The starting design was a 71-residue minibinder made of two helices and a short C-terminal tail. Both helices lay against the target, the proteasome beta subunit of Sanguibacter keddieii, and the tail reached toward the target's N-terminus.

Target sequence: TTIVAATFDGGVVVAGDRRATSGSMIAHREIEKVFAADEFSAVGIAGTAGLALELVRLFQLELEHYEKIEGTLLSLDGKANRLSTMIRGNLGLAMQGLAVVPLFAGFDLVERRGRIFSYDVTGGRYEELDHHSVGSGSVFARGALKKLWRPGLDAEAAVRVVVEALFDAADDDSATGGPDAVRQIWPVVATVSEAGYLRQGDDALESVVEDISLERTRQARSSRSRHGSLGGDLR

Starting binder: GEEEIREALEEILKALVRALGEYQRLRHKVKQAARRGVGGAQETLDKVEEIIAKIWRMREITSELLGIAFL

Structure prediction before any mutation:
Amino acid sequence: TTIVAATFDGGVVVAGDRRATSGSMIAHREIEKVFAADEFSAVGIAGTAGLALELVRLFQLELEHYEKIEGTLLSLDGKANRLSTMIRGNLGLAMQGLAVVPLFAGFDLVERRGRIFSYDVTGGRYEELDHHSVGSGSVFARGALKKLWRPGLDAEAAVRVVVEALFDAADDDSATGGPDAVRQIWPVVATVSEAGYLRQGDDALESVVEDISLERTRQARSSRSRHGSLGGDLR
Amino acid sequence: GEEEIREALEEILKALVRALGEYQRLRHKVKQAARRGVGGAQETLDKVEEIIAKIWRMREITSELLGIAFL
């Protein structure tokens, strides 16, 4: 599993791969790991599968219920705190080895920017400034995010950055699924902005993946041309 | 037997979760030090992030050996 988030001018993007494994085998090719928590926030999940999915469902219901009863949204910090409390409610199971670690991100309607929150297994809550990654592929995704992320990205550029991060994680982590054009399986990629939660469509993601593949092919050819010239060097 | 192996894997999974929690808390401290410009904090952060990802992978494999679904 690899879950990533990155900020951009006007919001935040969250993305996750589609693979679940059992031993060395792929158990599921199309599992979803990123969800709208509400209109202005998203949650990605990793860890013990049943507990992770249950946490997301209960979180969605809690935010919906609050909005219906109070007639207003929780602040983004309020939402992040509610998720922290839910993780602490699972502490007994976490200490038995059945821990869930969400990645939470959303659009702050007051500060008018995207924000990212990470959690520890005991419900400690931390804010991440620019980008973050979670899961078995997180070190590879982190490497890509550090290289590619820059202040001032627009939404389209940020989508490309997180798709590239998942591409790299899938290349090096057998537990992270890459894009699969044959089966039409793409990562879940969603932006959260002033316009709300917007899941990117398959056609847009296919185009992004094609552009990444073409760019990497050009780079590989250029690199081989400079380093691997064999008697064909013309002066 | 098989019961002894299962019990050992369950204890390993518990230990992995405790270790993960300690490294996540350490990561926060190291991030704060790096923001203050403390020398070596960034290199330490890179190592801590690598360790967290490795513990995550060990939890995944251990869960699979126990028949527990993992994302």
């Amino acid at each position: 599993t690899t879950i990533v988030a990155a900020t951009f001018d006007g919001g935040v993007v969250v993305a996750g791969d589609r693979r679940a494994t059992s031993g060395s085998m792929i158990a599921h090719r199309e599992i979803e790991k990123v969800f709208a928590a509400d209109e202005f926030s998203a949650v990605g999940i990793a860890g013990t599968a049943g507990l992770a999915l249950e946490l997301v469902r209960l979180f969605q219901l809690e935010l919906e219920h609050y909005e219906k009863i109070e007639g207003t949204l929780l602040s983004l910090d309020g939402k992040a705190n509610r998720l922290s409390t839910m993780i602490r409610g699972n502490l007994g199971l976490a200490m038995q080895g059945l821990a869930v670690v969400p990645l939470f991100a959303g659009f702050d309607l007051v500060e008018r920017r995207g924000r990212i929150f990470s959690y520890d297994v005991t419900g400690g809550r931390y804010e991440e400034l620019d980008h973050h990654s979670v899961g078995s592929g997180s070190v590879f995704a982190r490497g890509a995010l550090k290289k590619l992320w820059r202040p001032g990205l627009d939404a389209e550029a940020a989508v490309r950055v997180v798709v590239e991060a998942l591409f790299d994680a899938a290349d090096d982590d057998s537990a992270t699924g890459g894009p699969d054009a044959v089966r039409q399986i793409w990562p879940v990629v969603a932006t959260v902005s002033e316009a709300g939660y917007l899941r990117q469509g398959d056609d847009a993601l296919e185009s992004v993946v094609e552009d990444i593949s073409l760019e990497r092919t050009r780079q590989a050819r250029s690199s081989r041309s400079r380093h691997g010239s064999l008697g064909g060097d013309l002066r | 037997g098989e019961e002894e192996i299962r019990e050992a894997l369950e204890e390993i999974l518990k230990a992995l979760v405790r270790a993960l929690g300690e490294y996540q808390r350490l990561r926060h401290k190291v991030k704060q030090a790096a923001r203050r410009g403390v020398g070596g904090a960034q290199e330490t952060l890179d190592k801590v992030e690598e360790i967290i990802a490795k513990i995550w992978r060990m939890r995944e494999i251990t869960s699979e050996l126990l028949g527990i679904a993992f994302l």

All structures described here were modelled, and every effect on binding came from a calculation on the interface rather than from an experiment.

The binder's first helix ran from the target loop around Gly97 to the strands carrying Asp120, Tyr126 and Glu128. Its second helix passed the target's Arg142, Val139 and Val134 on the way to Thr21, and its tail ended beside the target's Thr1. Each round altered the best design so far, called the template, and was compared with it.

Round 1 changed the binder's Lys14 to Ile, at a first-helix position that rested against the target's Gln96. Predicted binding was essentially unchanged, and the template stayed. Isoleucine made the same contact, suggesting that it depended on the carbon portion of the side chain more than on charge.

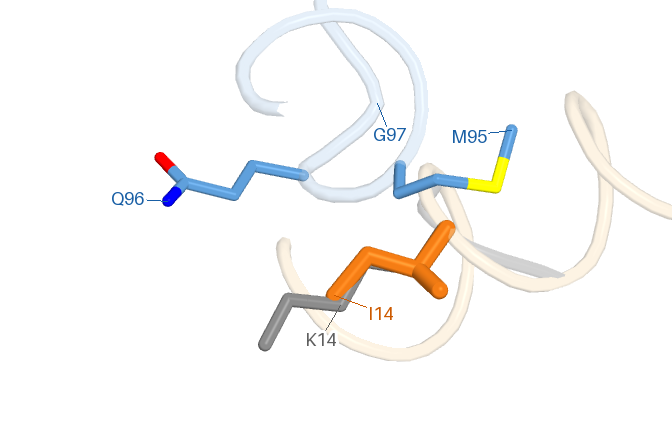
Lys14 to Ile near the target's Met95, Gln96 and Gly97, with the old side chain gray, the new one orange and target residues blue. These views use one predicted model apiece and draw its polar contacts as dashes; the text counts only contacts that most of the models share.

In round 2, the tail residue Phe70, which lay against the target's Gly47, was changed to Tyr. The variant was a poorer predicted binder and was dropped. Tyrosine still met Gly47, so the contacts did not explain the loss. Its hydroxyl may have been costly to bury without a hydrogen-bonding partner.

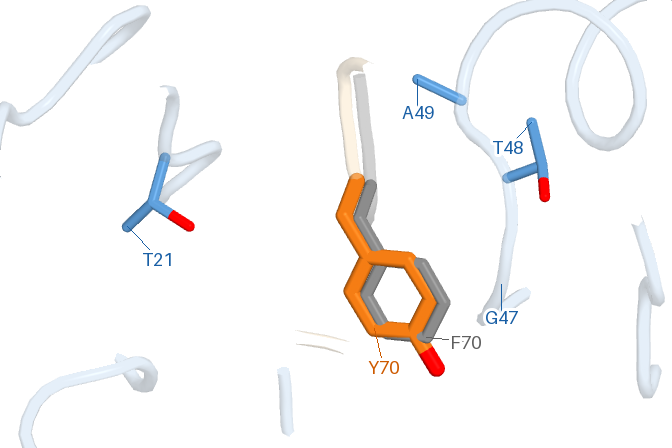
Phe70 to Tyr beside the target's Thr21, Gly47, Thr48 and Ala49.

Round 3 combined Leu20 to Ala, Gly21 to Glu and Phe70 to Ile. Leu20 had packed on the target's Val121, which Gly21 only grazed, while Phe70 had covered Gly47. Predicted binding was much weaker. Ala20 had no stable partner, Glu21 met the target's Val121 and Thr122, and Ile70 formed a backbone hydrogen bond with its Thr21. Other contacts shifted too, with the binder's Leu13 leaving Gly97. Lost hydrophobic packing was a plausible cause, although no single change could be blamed.

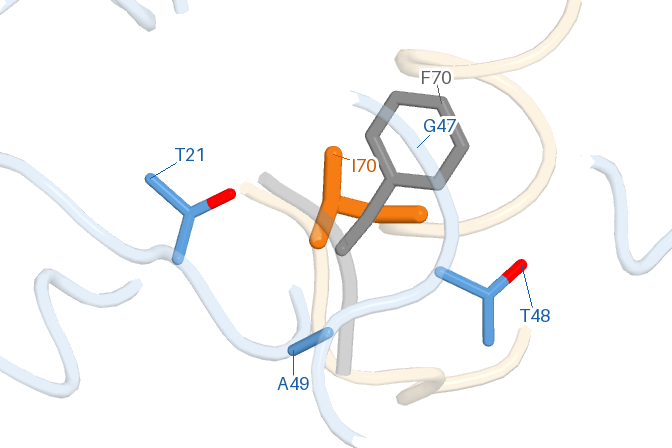
Phe70 to Ile with the target's Thr21, Gly47, Thr48 and Ala49.

Round 4 changed Leu13 to Glu, Leu20 to Ile and Arg57 to Gln. The leucines had sat on the target's Gly97 and Val121, and Arg57 had brushed its Ser136, Ser174 and Ala175. Predicted affinity decreased sharply. The binder could no longer be placed reliably, so no new contacts could be read. Putting a charge at a nonpolar packing position such as 13 was one possible explanation.

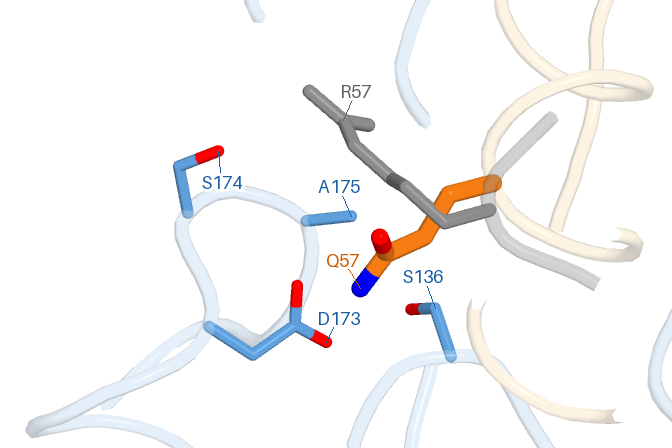
Arg57 to Gln near the target's Ser136, Asp173, Ser174 and Ala175.

Round 5 brought together Leu20 to Ile, Gln24 to Val and Leu71 to Thr. Leu20 had touched the target's Val121, and Gln24 had lain against Asp120 while hydrogen-bonding to the backbone of Tyr119 and Val121. Leu71 had nestled among the target's Ile31, Ile45 and Ala49, its backbone bonded to Thr1 and Gly47. The combination was predicted to diminish binding greatly, and its position on the target was uncertain. Valine cannot replace glutamine's side-chain hydrogen bonds, and threonine offers less nonpolar surface than leucine, so either could have contributed.

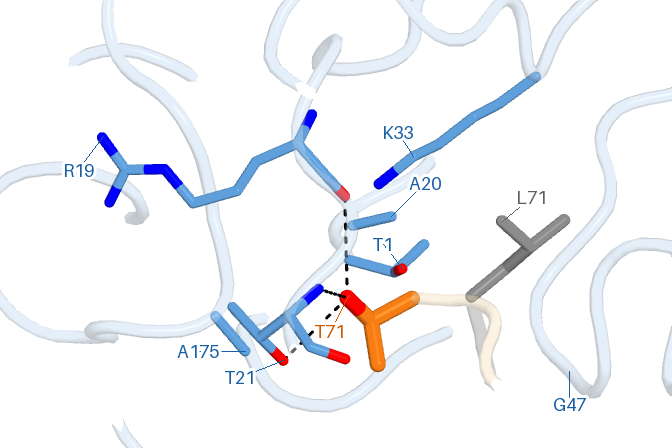
Leu71 to Thr among target residues including Thr1, Thr21, Lys33 and Gly47.

Round 6 changed Lys31 to His, where the lysine had formed a salt bridge with the target's Glu128. Predicted binding was weaker. Histidine, shorter and mostly uncharged, hardly reached Glu128. The binder's Arg27 took up a salt bridge with that glutamate, but apparently did not make up for the loss.

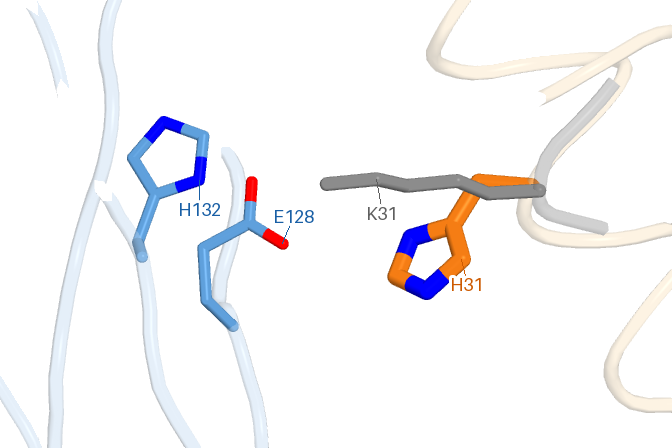
Lys31 to His beside the target's Glu128 and His132.

In round 7, His28 to Tyr altered the first-helix residue resting on the target's Tyr126. This was a far poorer predicted binder. The new ring still lay on Tyr126, while farther away the binder's Arg59 gained a hydrogen bond to the target's Gly97 backbone and Glu60 lost its bond to Thr21. The larger ring may have nudged the whole binder, though the local contact gave no clear explanation.

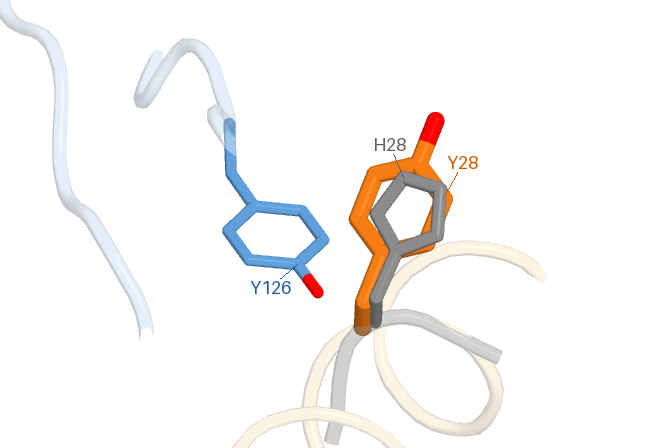
His28 to Tyr against the target's Tyr126.

Round 8 joined Gln24 to Arg, Glu64 to Leu and Phe70 to Asn. Gln24 had bonded to the target's backbone at Tyr119 and Val121, Glu64 had bonded to Thr21 and Gly23 while touching Ser22, and Phe70 had lain on Gly47. Predicted affinity decreased steeply, and no trustworthy arrangement of the complex emerged. Polar and nonpolar contacts had been disturbed together, so their contributions could not be separated.

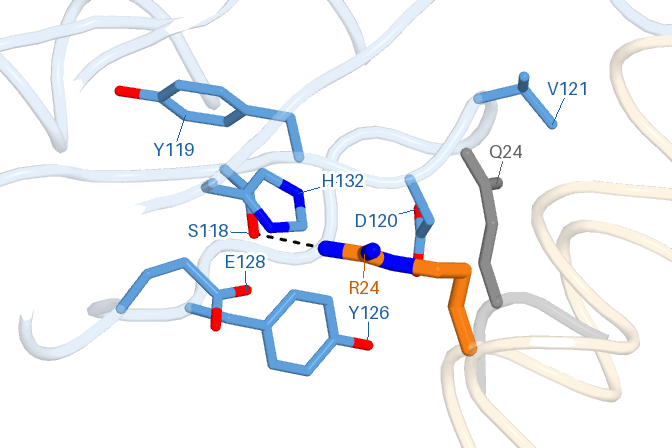
Gln24 to Arg near target residues including Tyr119, Asp120, Val121 and Tyr126.

Round 9 changed Asp46 to Glu in the second helix, where aspartate had formed salt bridges with the target's Arg142 and Lys146. The change was predicted to diminish binding. Both bridges survived, but the binder's Arg59 made new contacts with the target's Thr48, Gly97 and Ala99, and Glu60 let go of Thr21. Accommodating the extra methylene may have shifted the helix, which would mean that length mattered here as well as charge.

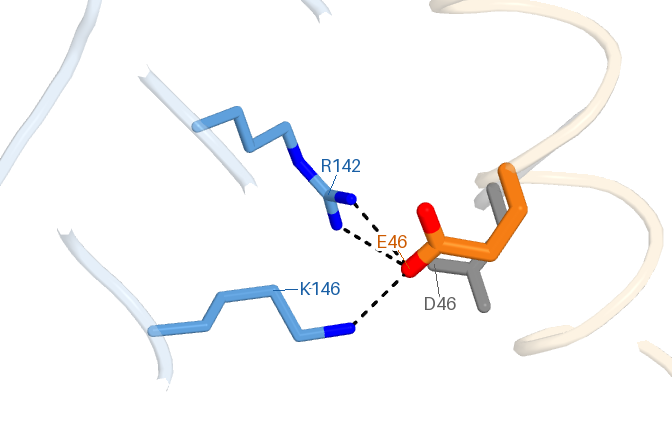
Asp46 to Glu facing the target's Arg142 and Lys146.

Round 10 changed Leu71 to Glu, replacing the terminal side chain that had packed on the target's Ile31, Ile45 and Ala49. The result was a poorer predicted binder. Glu71 made no lasting contact, even through its backbone, and the first helix slid along the target's Ala94 to Ala99 segment. A carboxylate probably could not settle into the nonpolar pocket, leaving the tail unanchored.

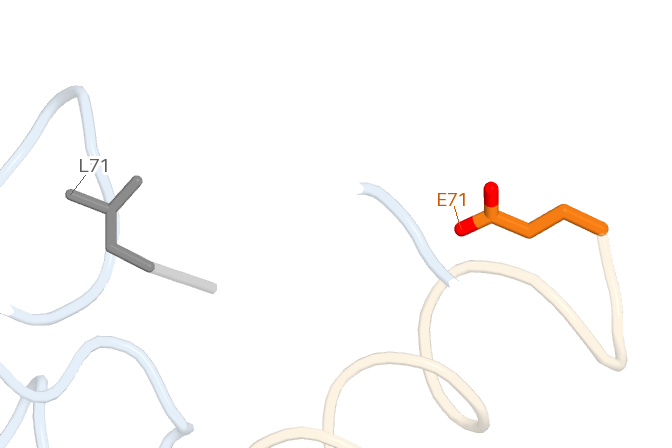
Leu71 to Glu, with the old binder laid onto the new pose and no target residue near enough to be drawn.

In round 11 the change was Arg25 to Trp. The arginine had made a salt bridge with the target's Asp120 and a hydrogen bond with Thr122. Predicted binding was far weaker, and the starting design remained the template. Tryptophan found no steady partner, suggesting that a bulky, neutral ring was ill suited to this polar, acidic patch.

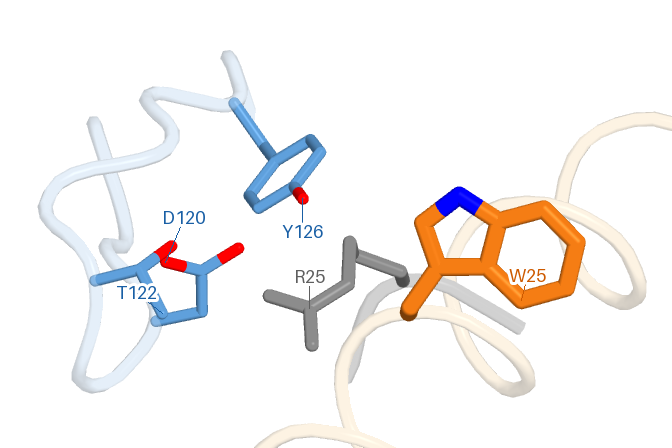
Arg25 to Trp near the target's Asp120, Thr122 and Tyr126.

Round 12 changed Glu50 to Arg, at a second-helix position that had only skimmed the target's Val139. Predicted affinity increased, and this variant became the template. Arg50 packed against Val139 without forming a salt bridge to the target. The likely benefit was better coverage of the valine by a longer side chain, although removing the negative charge might also have helped.

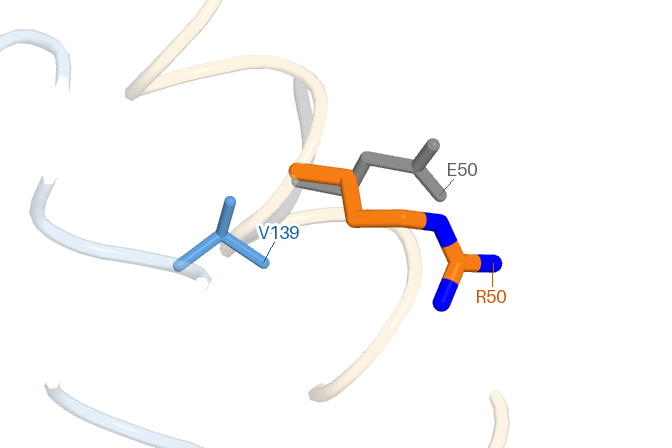
Glu50 to Arg beside the target's Val139.

Round 13 made the changes Arg27 to Leu, Glu60 to Ser and Phe70 to Leu. Arg27 had been in faint contact with the target's His132, Glu60 had hydrogen-bonded to Thr21, and Phe70 had rested on Gly47. The variant was a much poorer predicted binder and was discarded. Neither Leu27 nor Ser60 held a contact, and Leu70 made a backbone bond to Thr21 in place of the Gly47 packing. The binder's Gln24 and Trp56 also lost their contacts with the target's Tyr119 and Val134, respectively. Several losses probably added up.

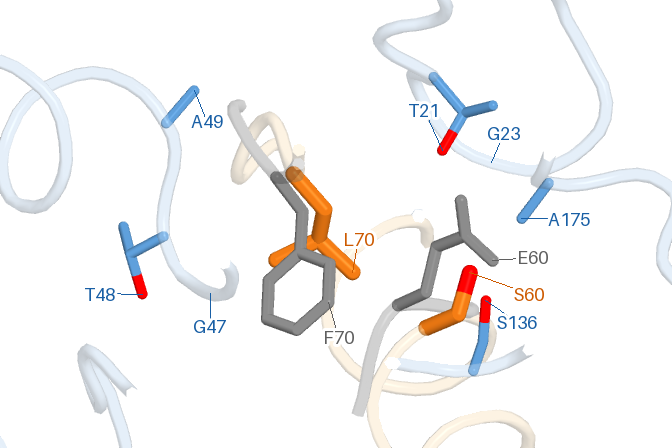
Phe70 to Leu and Glu60 to Ser near target residues including Thr21, Gly47 and Ser136.

Round 14 changed Ala69 to Pro in the tail, where a backbone hydrogen bond linked the binder to the target's Ala49. Predicted affinity held level, so the change was not retained. The bond persisted. Proline has no amide hydrogen to donate, so position 69 presumably served as the acceptor through its carbonyl.

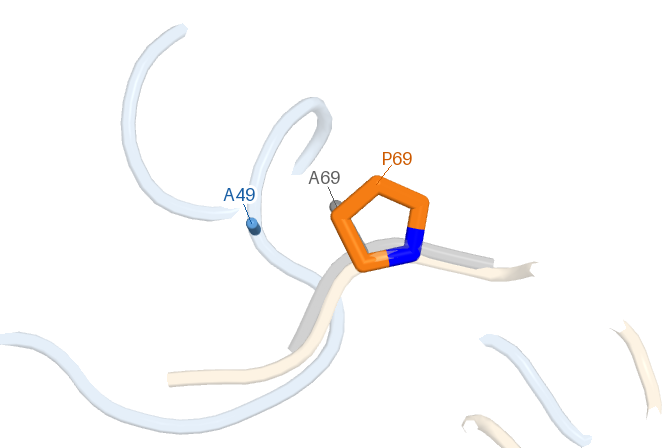
Ala69 to Pro next to the target's Ala49.

Round 15 combined Glu49 to Ala, Trp56 to Phe and Ala69 to Pro. The binder's Glu49 had packed on the target's Arg142 and formed a salt bridge with it. Trp56 had occupied a patch made of the target's Ala46, Gly47, Val101, Val134, Gly135 and Ser136, and Ala69 had held the tail's backbone bond. Together the changes were predicted to boost binding, and all were carried into a new template.

The binder's Ala49 still touched Arg142, now without a salt bridge, Phe56 kept the tryptophan's contacts except Gly47, and Pro69 kept its bond. Because proline alone had made no difference, the gain probably came from position 49, position 56 or their combination. A smaller ring might have fitted the patch more easily, but that was not tested separately.

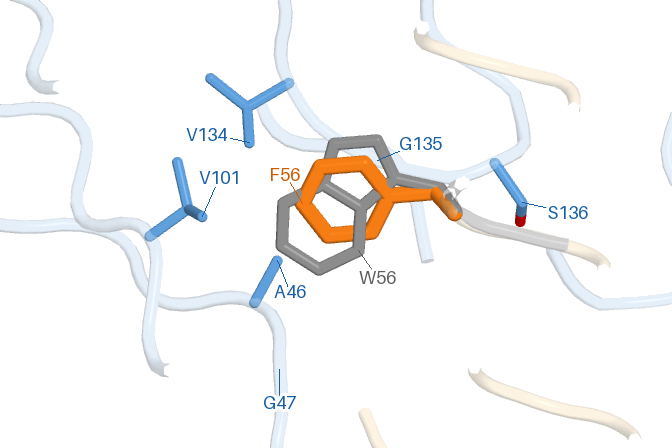
Trp56 to Phe among the target's Ala46, Gly47, Val101, Val134, Gly135 and Ser136.

Round 16 changed Arg50 to Tyr, replacing the side chain that lay over the target's Val139. Predicted binding was about as strong as before, and arginine stayed. Tyrosine covered the valine too, supporting the idea that this position benefited from packing and did not require a positive charge.

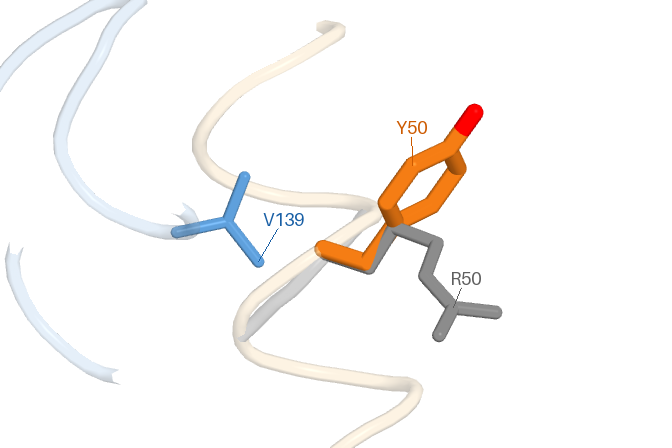
Arg50 to Tyr against the target's Val139.

In round 17, Arg25 to Lys altered the partner of the target's Asp120 and Thr122. The variant was a comparable predicted binder, and the template was kept. Lysine only brushed Asp120, Thr122 and Tyr126, so arginine's exact bonds appeared dispensable. Given the earlier result with tryptophan, the site seemed to favor a slender, positive side chain, even a loosely engaged one.

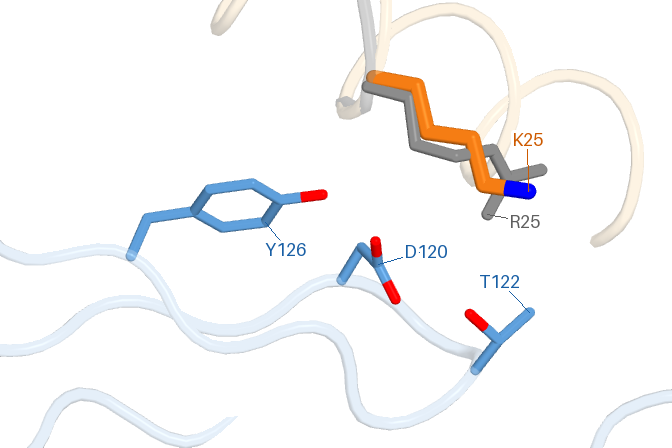
Arg25 to Lys near the target's Asp120, Thr122 and Tyr126.

Round 18 changed Arg35 to Lys near the end of the first helix, where arginine had leaned on the target's Leu129. Predicted affinity scarcely moved, and the change was not adopted. Lys35 made no persistent contact, and the binder's Arg57 stopped packing on the target's Ser136. Both contacts therefore seemed to contribute little.

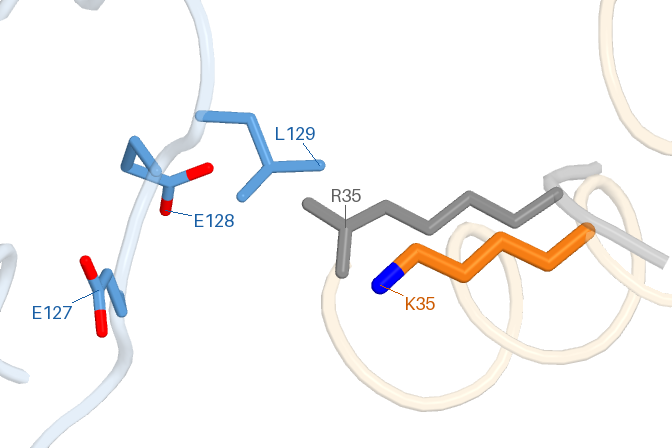
Arg35 to Lys near the target's Glu127, Glu128 and Leu129.

The best design overall was the template from round 15, carrying Glu49 to Ala, Glu50 to Arg, Trp56 to Phe and Ala69 to Pro. It was a far better predicted binder than the starting design, and its interface was modelled with confidence.

Final binder: GEEEIREALEEILKALVRALGEYQRLRHKVKQAARRGVGGAQETLDKVARIIAKIFRMREITSELLGIPFL

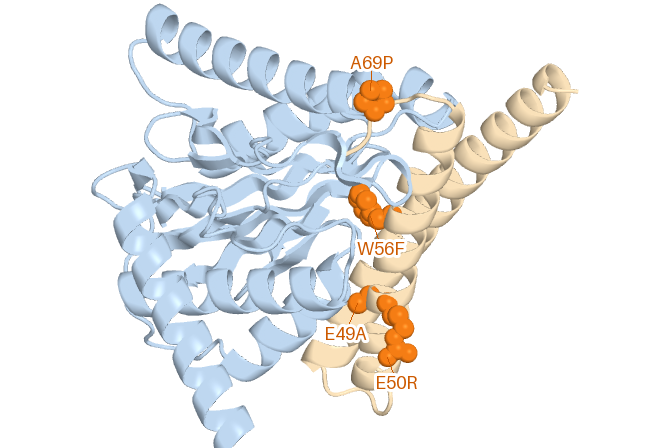
The final complex, with the target pale blue, the binder pale orange and side chains that differ from the start as orange spheres.

Against this target, the predictions favored a binder held along both helices and the tail. On the first helix, they favored histidine at 28 against the target's Tyr126, lysine at 31 facing Glu128, and arginine or lysine at 25 near Asp120. The binder's Leu13, Val17 and Leu20 supplied nonpolar packing and Gln24 bonded to the target's backbone, although none was varied alone. Positions 14 and 35 tolerated the substitutions tried.

On the second helix, the predictions favored a short acid at 46 for the target's Arg142 and Lys146, and a large side chain, arginine or tyrosine, at 50 over Val139. Phenylalanine at 56 and alanine at 49 were favored as part of a combined change, with the binder's Glu60 and Glu64 retained by the target's Thr21 to Gly23 segment. In the tail, they favored alanine or proline at 69, phenylalanine at 70 on the target's Gly47, and leucine at 71 in the pocket by Ile31 and Ile45. They argued against bulkier rings at 25, 28 and 70, histidine at 31, a longer acid at 46 and a negatively charged side chain at 71.